# Fitting a nanobody around a phenylalanine in a DUF985 protein

One phenylalanine stands out on this target, a DUF985 domain-containing protein from Collimonas. It sits in a loop, and our starting nanobody surrounds it with side chains from the framework and all three binding loops, or CDRs.

Target sequence: MYTPARLIQHLSAYLEELEQLIAAGAGGLPAEALNIKHYLETLHALPAQQRLTAAHIRHGLALETHPEGGFYREFIRNQAYTVIFYLLPEQAISSWHSLQDTEERFKLISGDSLVIPKITADGIWKSAEAVTDDNDVVIEKNAAGFGDWFGAYPSGEYGLVTCECRGPFEFAKFKIAGQEDVGAFRRHNLEHAQLIDRLTPKNC

Starting nanobody: EVQLVESGGGLVQPGRSLTLSCAASGFSSNRGVVGWYRQAPGKQRELVAAIPIPRPYYADSVKGRFTISRDNAKNSIYLQMNSLRPEDTALYYCAAKEAGGNELYWGQGTQVTVSS

Computed backbone of the complex, before any changes:
Amino acid sequence: MYTPARLIQHLSAYLEELEQLIAAGAGGLPAEALNIKHYLETLHALPAQQRLTAAHIRHGLALETHPEGGFYREFIRNQAYTVIFYLLPEQAISSWHSLQDTEERFKLISGDSLVIPKITADGIWKSAEAVTDDNDVVIEKNAAGFGDWFGAYPSGEYGLVTCECRGPFEFAKFKIAGQEDVGAFRRHNLEHAQLIDRLTPKNC
Amino acid sequence: EVQLVESGGGLVQPGRSLTLSCAASGFSSNRGVVGWYRQAPGKQRELVAAIPIPRPYYADSVKGRFTISRDNAKNSIYLQMNSLRPEDTALYYCAAKEAGGNELYWGQGTQVTVSS
Repeated sequence: MYTPARLIQHLSAYLEELEQLIAAGAGGLPAEALNIKHYLETLHALPAQQRLTAAHIRHGLALETHPEGGFYREFIRNQAYTVIFYLLPEQAISSWHSLQDTEERFKLISGDSLVIPKITADGIWKSAEAVTDDNDVVIEKNAAGFGDWFGAYPSGEYGLVTCECRGPFEFAKFKIAGQEDVGAFRRHNLEHAQLIDRLTPKNC
Repeated sequence: EVQLVESGGGLVQPGRSLTLSCAASGFSSNRGVVGWYRQAPGKQRELVAAIPIPRPYYADSVKGRFTISRDNAKNSIYLQMNSLRPEDTALYYCAAKEAGGNELYWGQGTQVTVSS
């Protein structure tokens, strides 16, 4: 769904959460609250039936280009969690990666569903859940080692999600699949080879 | 062999800007996690900024003032430092971890001194 009302509802809820964190001195981000507030004013001025485009959202939320594709902006950060906006237009993907000791939750806030394929740490196909209005997708925390490999792609024209991340970031807790990893994914999961390749960035 | 070479450090006044550059060579691809660390005198090395997927990381002390970026065509990693403060004084290191690899590579560092 591409209407201003849907996005307004989600942004208003996040603005309230962010303002509470700021008031509590709990690591809120005042500039981000102003950014969201300004875009809400723009959205409220649009016709109710206005179809929001990826470009409108990207500029309205001042999303930054991600080096691997798509657009993002961190807008909540505190001791317990962080939240970013993450926009994937039709041809953008998030490539195969894995996290240690970190939970990540994808919530759809505008546009089409994102599909989040998962492969187990041992390289075996697990699932490909869609982020929908009724279904957040969760990458479960694995304190003992790296968790599921996962990526993302939009099911249609674009998907705008929030990604909530719980766990401290460190280089040691993050890895991106290389050619050997992807080769093993393909060999173990022949029936999913095309999708596995879709979420594999080309070498430069 | 993987090599990272930093440049762009120097002495600057508080409130000014500086851009650090890191030339990368010997990587098998331009994919991977890249970042900047710093080490102030008498302190432990700390992560300042990184570009993991899907989210960039910034230390709280630099968020909103520093911007990490990369130029894949030039195999270069940048740190734009705005509104510099004396507490940003440190030796700044470029760091990288290849896709599929476990080893974290380091540059030799470039000194940034923020002083009136």

Numbering runs sequentially along each chain, with no antibody scheme. The phenylalanine is the target's F171, which forms an aromatic patch with F169 and F174. Nearby, the binder's CDR2 lies against target strands carrying H66, Y72, E74, I84 and Y86.

Each round mutates the best design so far, called the parent. All structures and binding effects here are model predictions, not experimental findings.

## Round 1: R31L

The binder's R31, in CDR1, forms a salt bridge with target E68, hydrogen-bonds to S95 and the A177 backbone, and rests against P201. Does leucine here change the binder's hold?

Yes, the predicted hold weakens, and the variant has no reliable pose. Leucine cannot make those polar contacts, which probably matter in this parent.

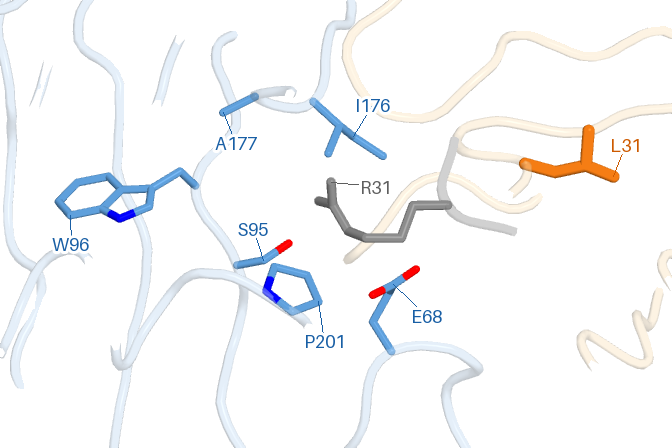
R31L near target E68, S95, A177 and P201, with the old side chain gray, the new one orange and target residues blue. In every panel, a dashed line is a polar contact in that particular model; some don't hold up in repeat predictions, and the text doesn't count them.

## Round 2: A50E/R55F

In CDR2, A50 lies against target F169 and F171, while R55 pairs with target E74, hydrogen-bonds to T82 and touches I84. Would A50E/R55F bind more strongly?

No, predicted binding is far weaker, with no dependable structure to inspect. A charge pressed against aromatic rings could be costly, as could the lost salt bridge, but this round cannot separate them.

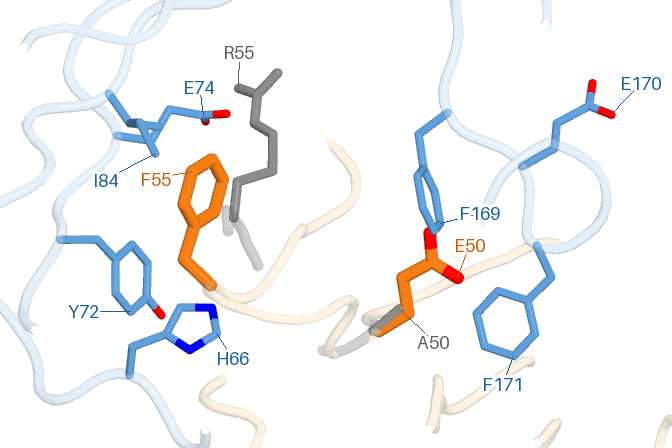
A50E/R55F on the parent's pose, with target E74, I84, F169 and F171.

## Round 3: A95F

The binder's A95, at the base of CDR3, only grazes target F171. What does phenylalanine here do to complex formation?

It is predicted to be strongly disfavored, and the binder's placement becomes uncertain. A second ring may compete for the space that F171 needs.

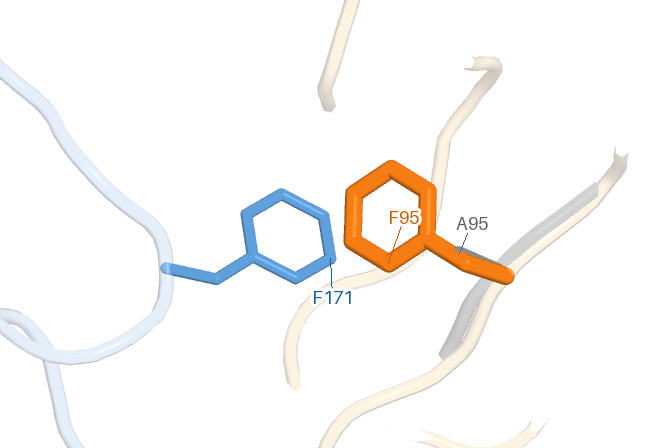
A95F on the parent's pose, beside target F171.

## Round 4: A99L

Further along CDR3, A99 sits against target I176. Does A99L hold on as well as the parent?

No, its modelled hold is much poorer, and no clear pose emerges. Leucine suits an isoleucine neighbor chemically, so the likelier problem is its size.

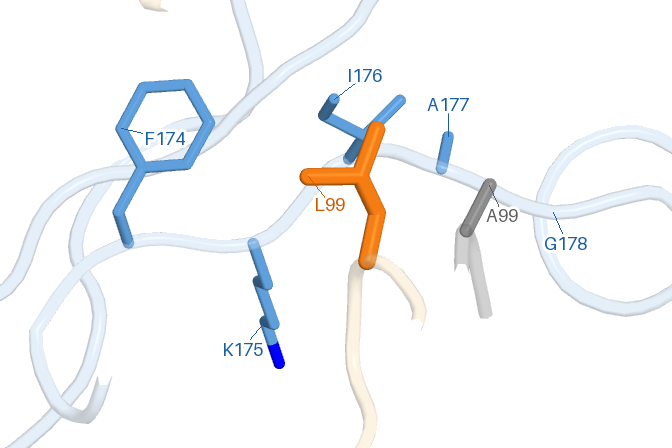
A99L on the parent's pose, along target residues F174 to G178.

## Round 5: R55Q/A99F

This pair replaces the CDR2 arginine that pairs with target E74 and the CDR3 alanine beside target I176. Should we consider it a downgrade?

Yes, a large predicted downgrade, without a trustworthy pose. Bulk at binder position 99 is the natural suspect after A99L, although neither mutation is tested alone.

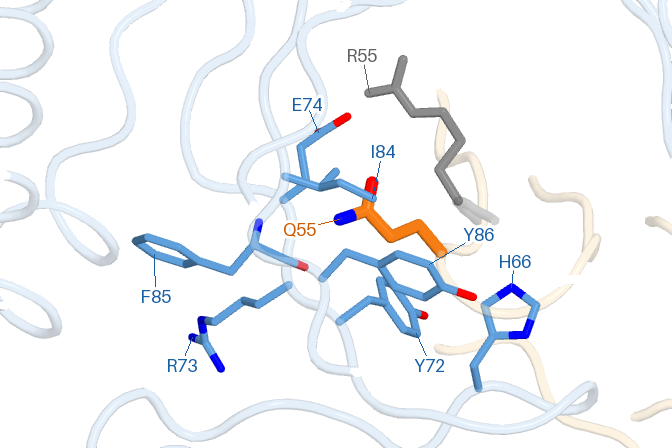
The R55Q site on the parent's pose, with target Y72, E74 and I84.

## Round 6: P54R

P54 in CDR2 nestles against target I84 and Y86, and its backbone hydrogen-bonds to H66. If we swap in arginine, does the binder hold on differently?

Yes, it is predicted to lose some hold. The new contacts are uncertain, but a long, charged side chain seems a poor substitute for a compact ring that also stiffens the loop.

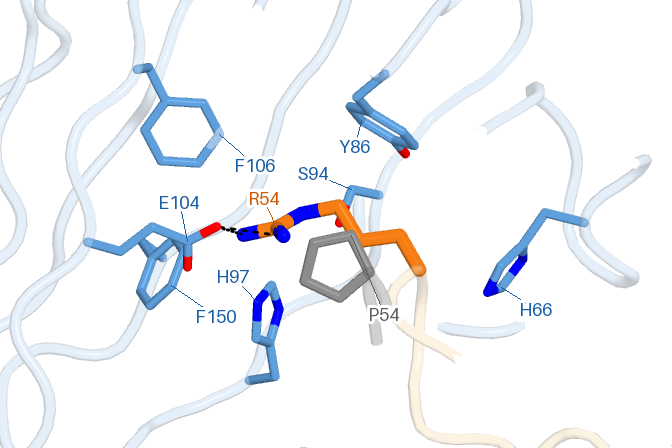
P54R among target H66, Y86, H97 and E104.

## Round 7: L104F

The binder's L104, in CDR3, is one of the side chains enclosing target F171. Would phenylalanine strengthen binding?

No, computed binding weakens sharply, leaving no well-defined arrangement. Aromatic rings can pack well together, but this spot may lack the room or the angle.

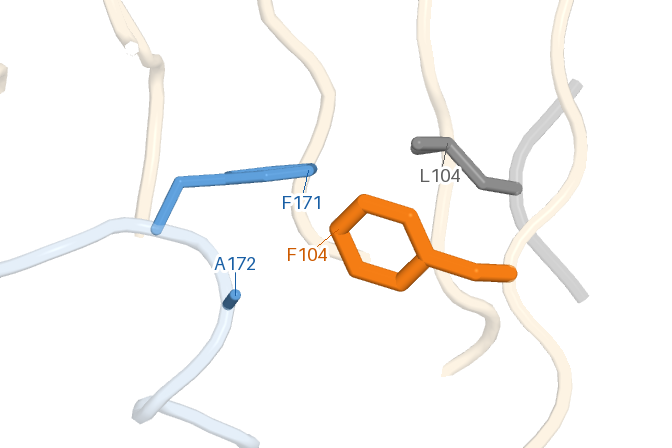
L104F beside target F171 and A172.

## Round 8: G35E

G35 in CDR1 makes only glancing contact with target F171. How does glutamate here affect complex formation?

The complex is predicted to be heavily disfavored, and its geometry is unclear. Glycine probably leaves a hollow for the target's ring, which glutamate would fill with bulk and charge.

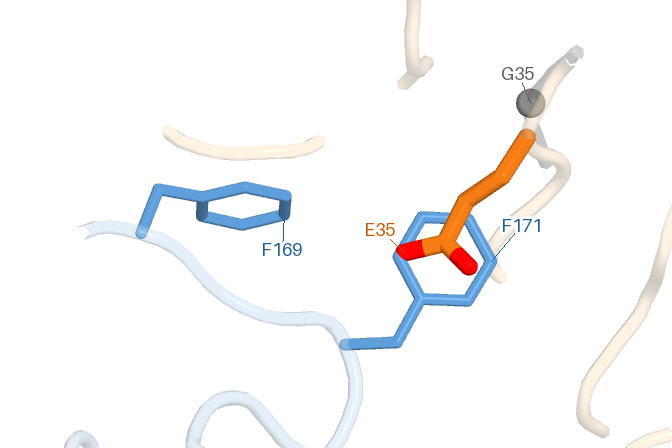
G35E on the parent's pose, with target F169 and F171.

## Round 9: V34L

Next door in CDR1, V34 also just brushes target F171. Does V34L hold on as well as before?

No, it is expected to hold less well, and it cannot be placed reliably. So faint a contact does not explain the loss, though leucine might disturb the nanobody's own packing.

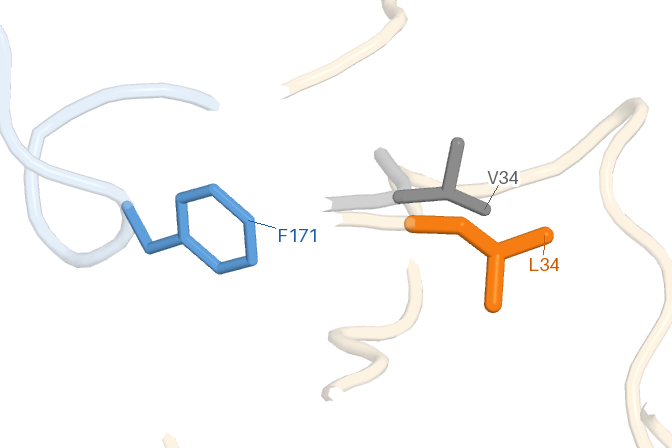
V34L on the parent's pose, near target F171.

## Round 10: R55Q/L104I

The parent is still the starting design, with R55 contacting target E74, T82 and I84, and L104 against target F171. Is R55Q/L104I a downgrade?

No, it is a predicted upgrade and becomes the parent. Q55 lies against target Y72 and I84, and I104 keeps the F171 contact. Position 55 gives up its salt bridge and hydrogen bond, and the binder's R31 loses its bridge to target E68. A better fit may outweigh these losses, but neither mutation can take sole credit.

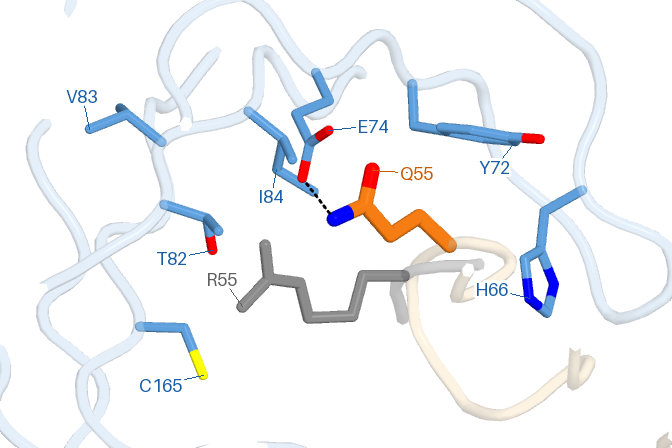
The R55Q site, with target Y72, E74, T82 and I84.

## Round 11: R31F/A99T

The binder's R31 now hydrogen-bonds to the backbone of target A177 and touches P201 and C204, while A99 still meets target I176. Does R31F/A99T alter the hold?

Yes, the modelled hold slips, so the parent stays. F31 finds no lasting target contact, T99 remains against I176, and the binder's framework L47 comes away from target F171. Either the missing arginine contacts or threonine's extra bulk could be responsible.

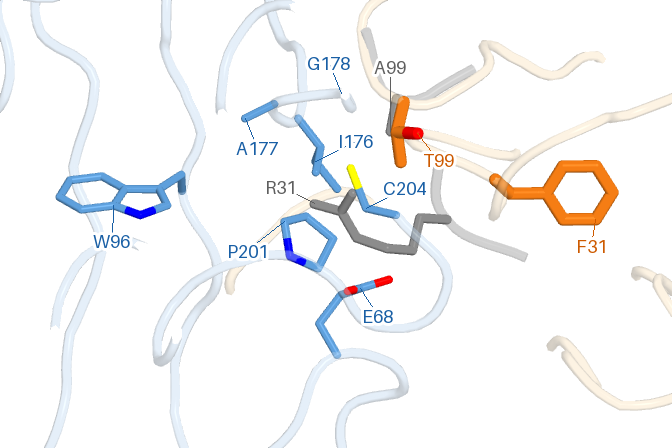
R31F/A99T with target I176, A177, P201 and C204.

## Round 12: P52A

P52 in CDR2 contacts target F169 and F174, and its backbone hydrogen-bonds to H66. Would the binder bind more strongly with alanine here?

Yes, predicted binding is far stronger, and P52A is carried forward. A52 keeps the same contacts, but its neighbors gain some: I51 reaches target E68, P54 reaches C163, and Q55 reaches E74. Meanwhile, binder I53 and A99 leave target I176, and R31 loses its hydrogen bond to A177. Removing proline's constraint plausibly lets CDR2 settle more comfortably against the strands.

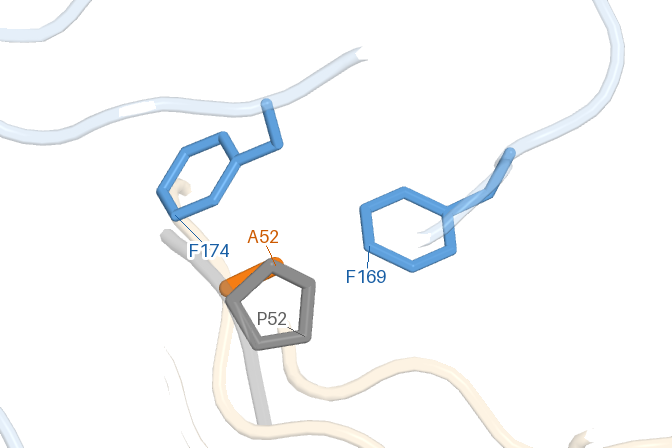
P52A beside target F169 and F174.

## Round 13: I53H/Y57M

Also in CDR2, I53 rests against target H97 and F174, and Y57 against target F169. What should we expect of complex formation with I53H/Y57M?

It is predicted to be strongly disfavored. Both positions keep their partners, H53 adds target E68, and binder A99 regains target I176, so the contacts do not explain the drop. Histidine's polarity or the loss of tyrosine's flat ring might make the packing poorer.

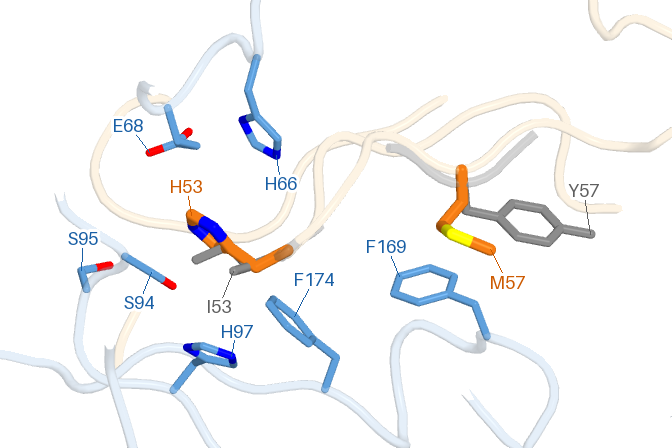
I53H/Y57M with target E68, H97, F169 and F174.

## Round 14: N30Q

N30 in CDR1 touches N203, near the target's C-terminus. Does the longer glutamine hold on as well?

Yes, about as well in the prediction, and the parent keeps N30. Q30 only skims N203, which suggests that close contact here contributes little.

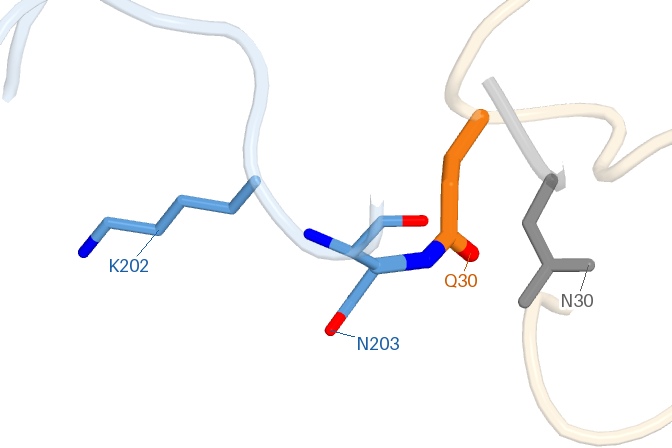
N30Q beside target K202 and N203.

## Round 15: P54F

The binder's P54 now fits against target I84, Y86 and C163, with its backbone bonded to H66. Does P54F count as a downgrade?

Yes, a steep one by prediction. F54 keeps the H66 bond and Y86 contact, but trades target I84 and C163 for H97 and E104. Binder I51 loses target P67 and E68, a backbone bond to H66 passes from A52 to I53, and binder I53 and A99 return to target I176. As may be true of arginine, the larger side chain appears to dislodge a loop that proline seats well.

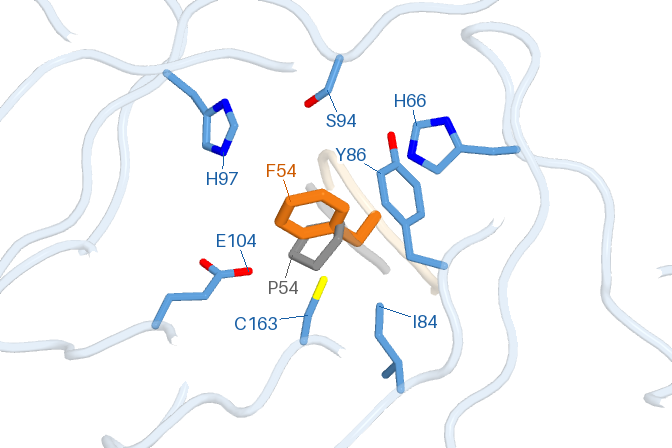
P54F among target H66, I84, Y86, H97, E104 and C163.

## Round 16: R31L

In the current parent, R31 forms a salt bridge with target E68 and touches P201. Does swapping in leucine change the hold in this setting?

Yes, the binder is predicted to hold on better, and the mutation is kept. L31 has no persistent target contact, and binder V33 loses its touch with target I176, so contacts do not account for the gain.

The same mutation hurt in round 1, when arginine also hydrogen-bonded to target S95 and A177. Without those bonds, it may no longer repay the cost of immobilizing a long, charged side chain and stripping water from it.

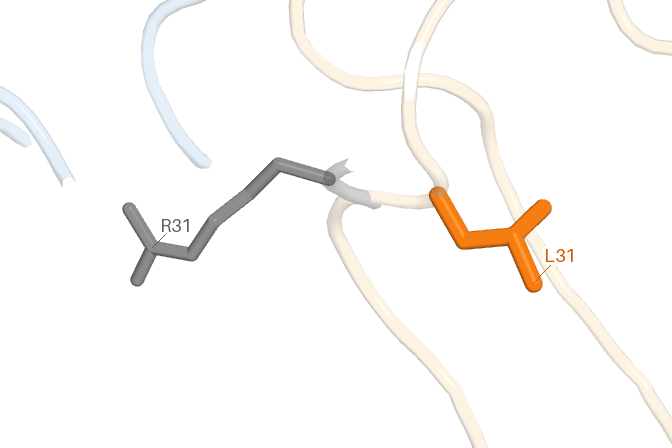
R31L, with no target residue close enough to be drawn.

## The design with R31L/P52A/R55Q/L104I

The best design carries these four mutations. It is predicted to bind far better than the start, and its interface is modelled with confidence.

Final sequence: EVQLVESGGGLVQPGRSLTLSCAASGFSSNLGVVGWYRQAPGKQRELVAAIAIPQPYYADSVKGRFTISRDNAKNSIYLQMNSLRPEDTALYYCAAKEAGGNEIYWGQGTQVTVSS

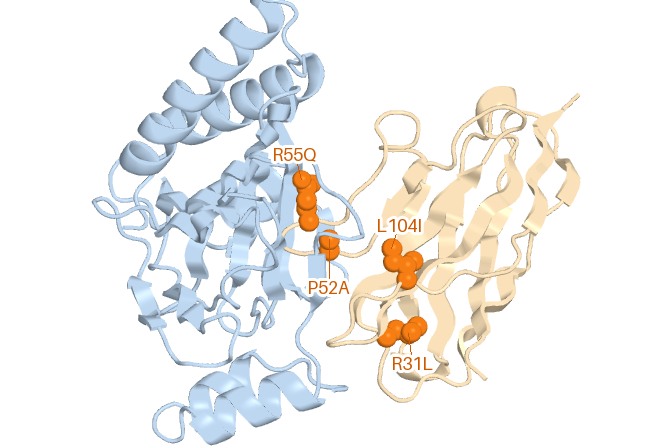
The final complex, with the target pale blue, the binder pale orange and the side chains that differ from the start as orange spheres.

## What this target wants from a binder

The predictions favor a snug, mostly nonpolar cradle for target F171, built from binder V33, Y37, L47, A50, A95 and I104. Binder positions 35 and 95 do best kept small, and 104 aliphatic. Alongside them, the binder's K97 hydrogen-bonds to the backbones of target F171 and F174, and its G100 pairs backbone to backbone with target I176.

CDR2 carries much of the rest. The favored loop has alanine at 52 and proline at 54, both bonded through the backbone to target H66. It keeps I53 and Y57 against the aromatic patch, and has a neutral glutamine at 55 hydrogen-bonding to target E74, though that choice is favored only as a pair with I104. Binder framework residues D60 and K63 add salt bridges to target R77 and E74, respectively.

The predictions argue against added bulk or charge around target F171, and against large side chains at binder positions 54 and 99. The CDR1 edge is more forgiving: position 30 accepts either amide, and arginine at 31 seems preferable to leucine only when it has its full set of polar partners.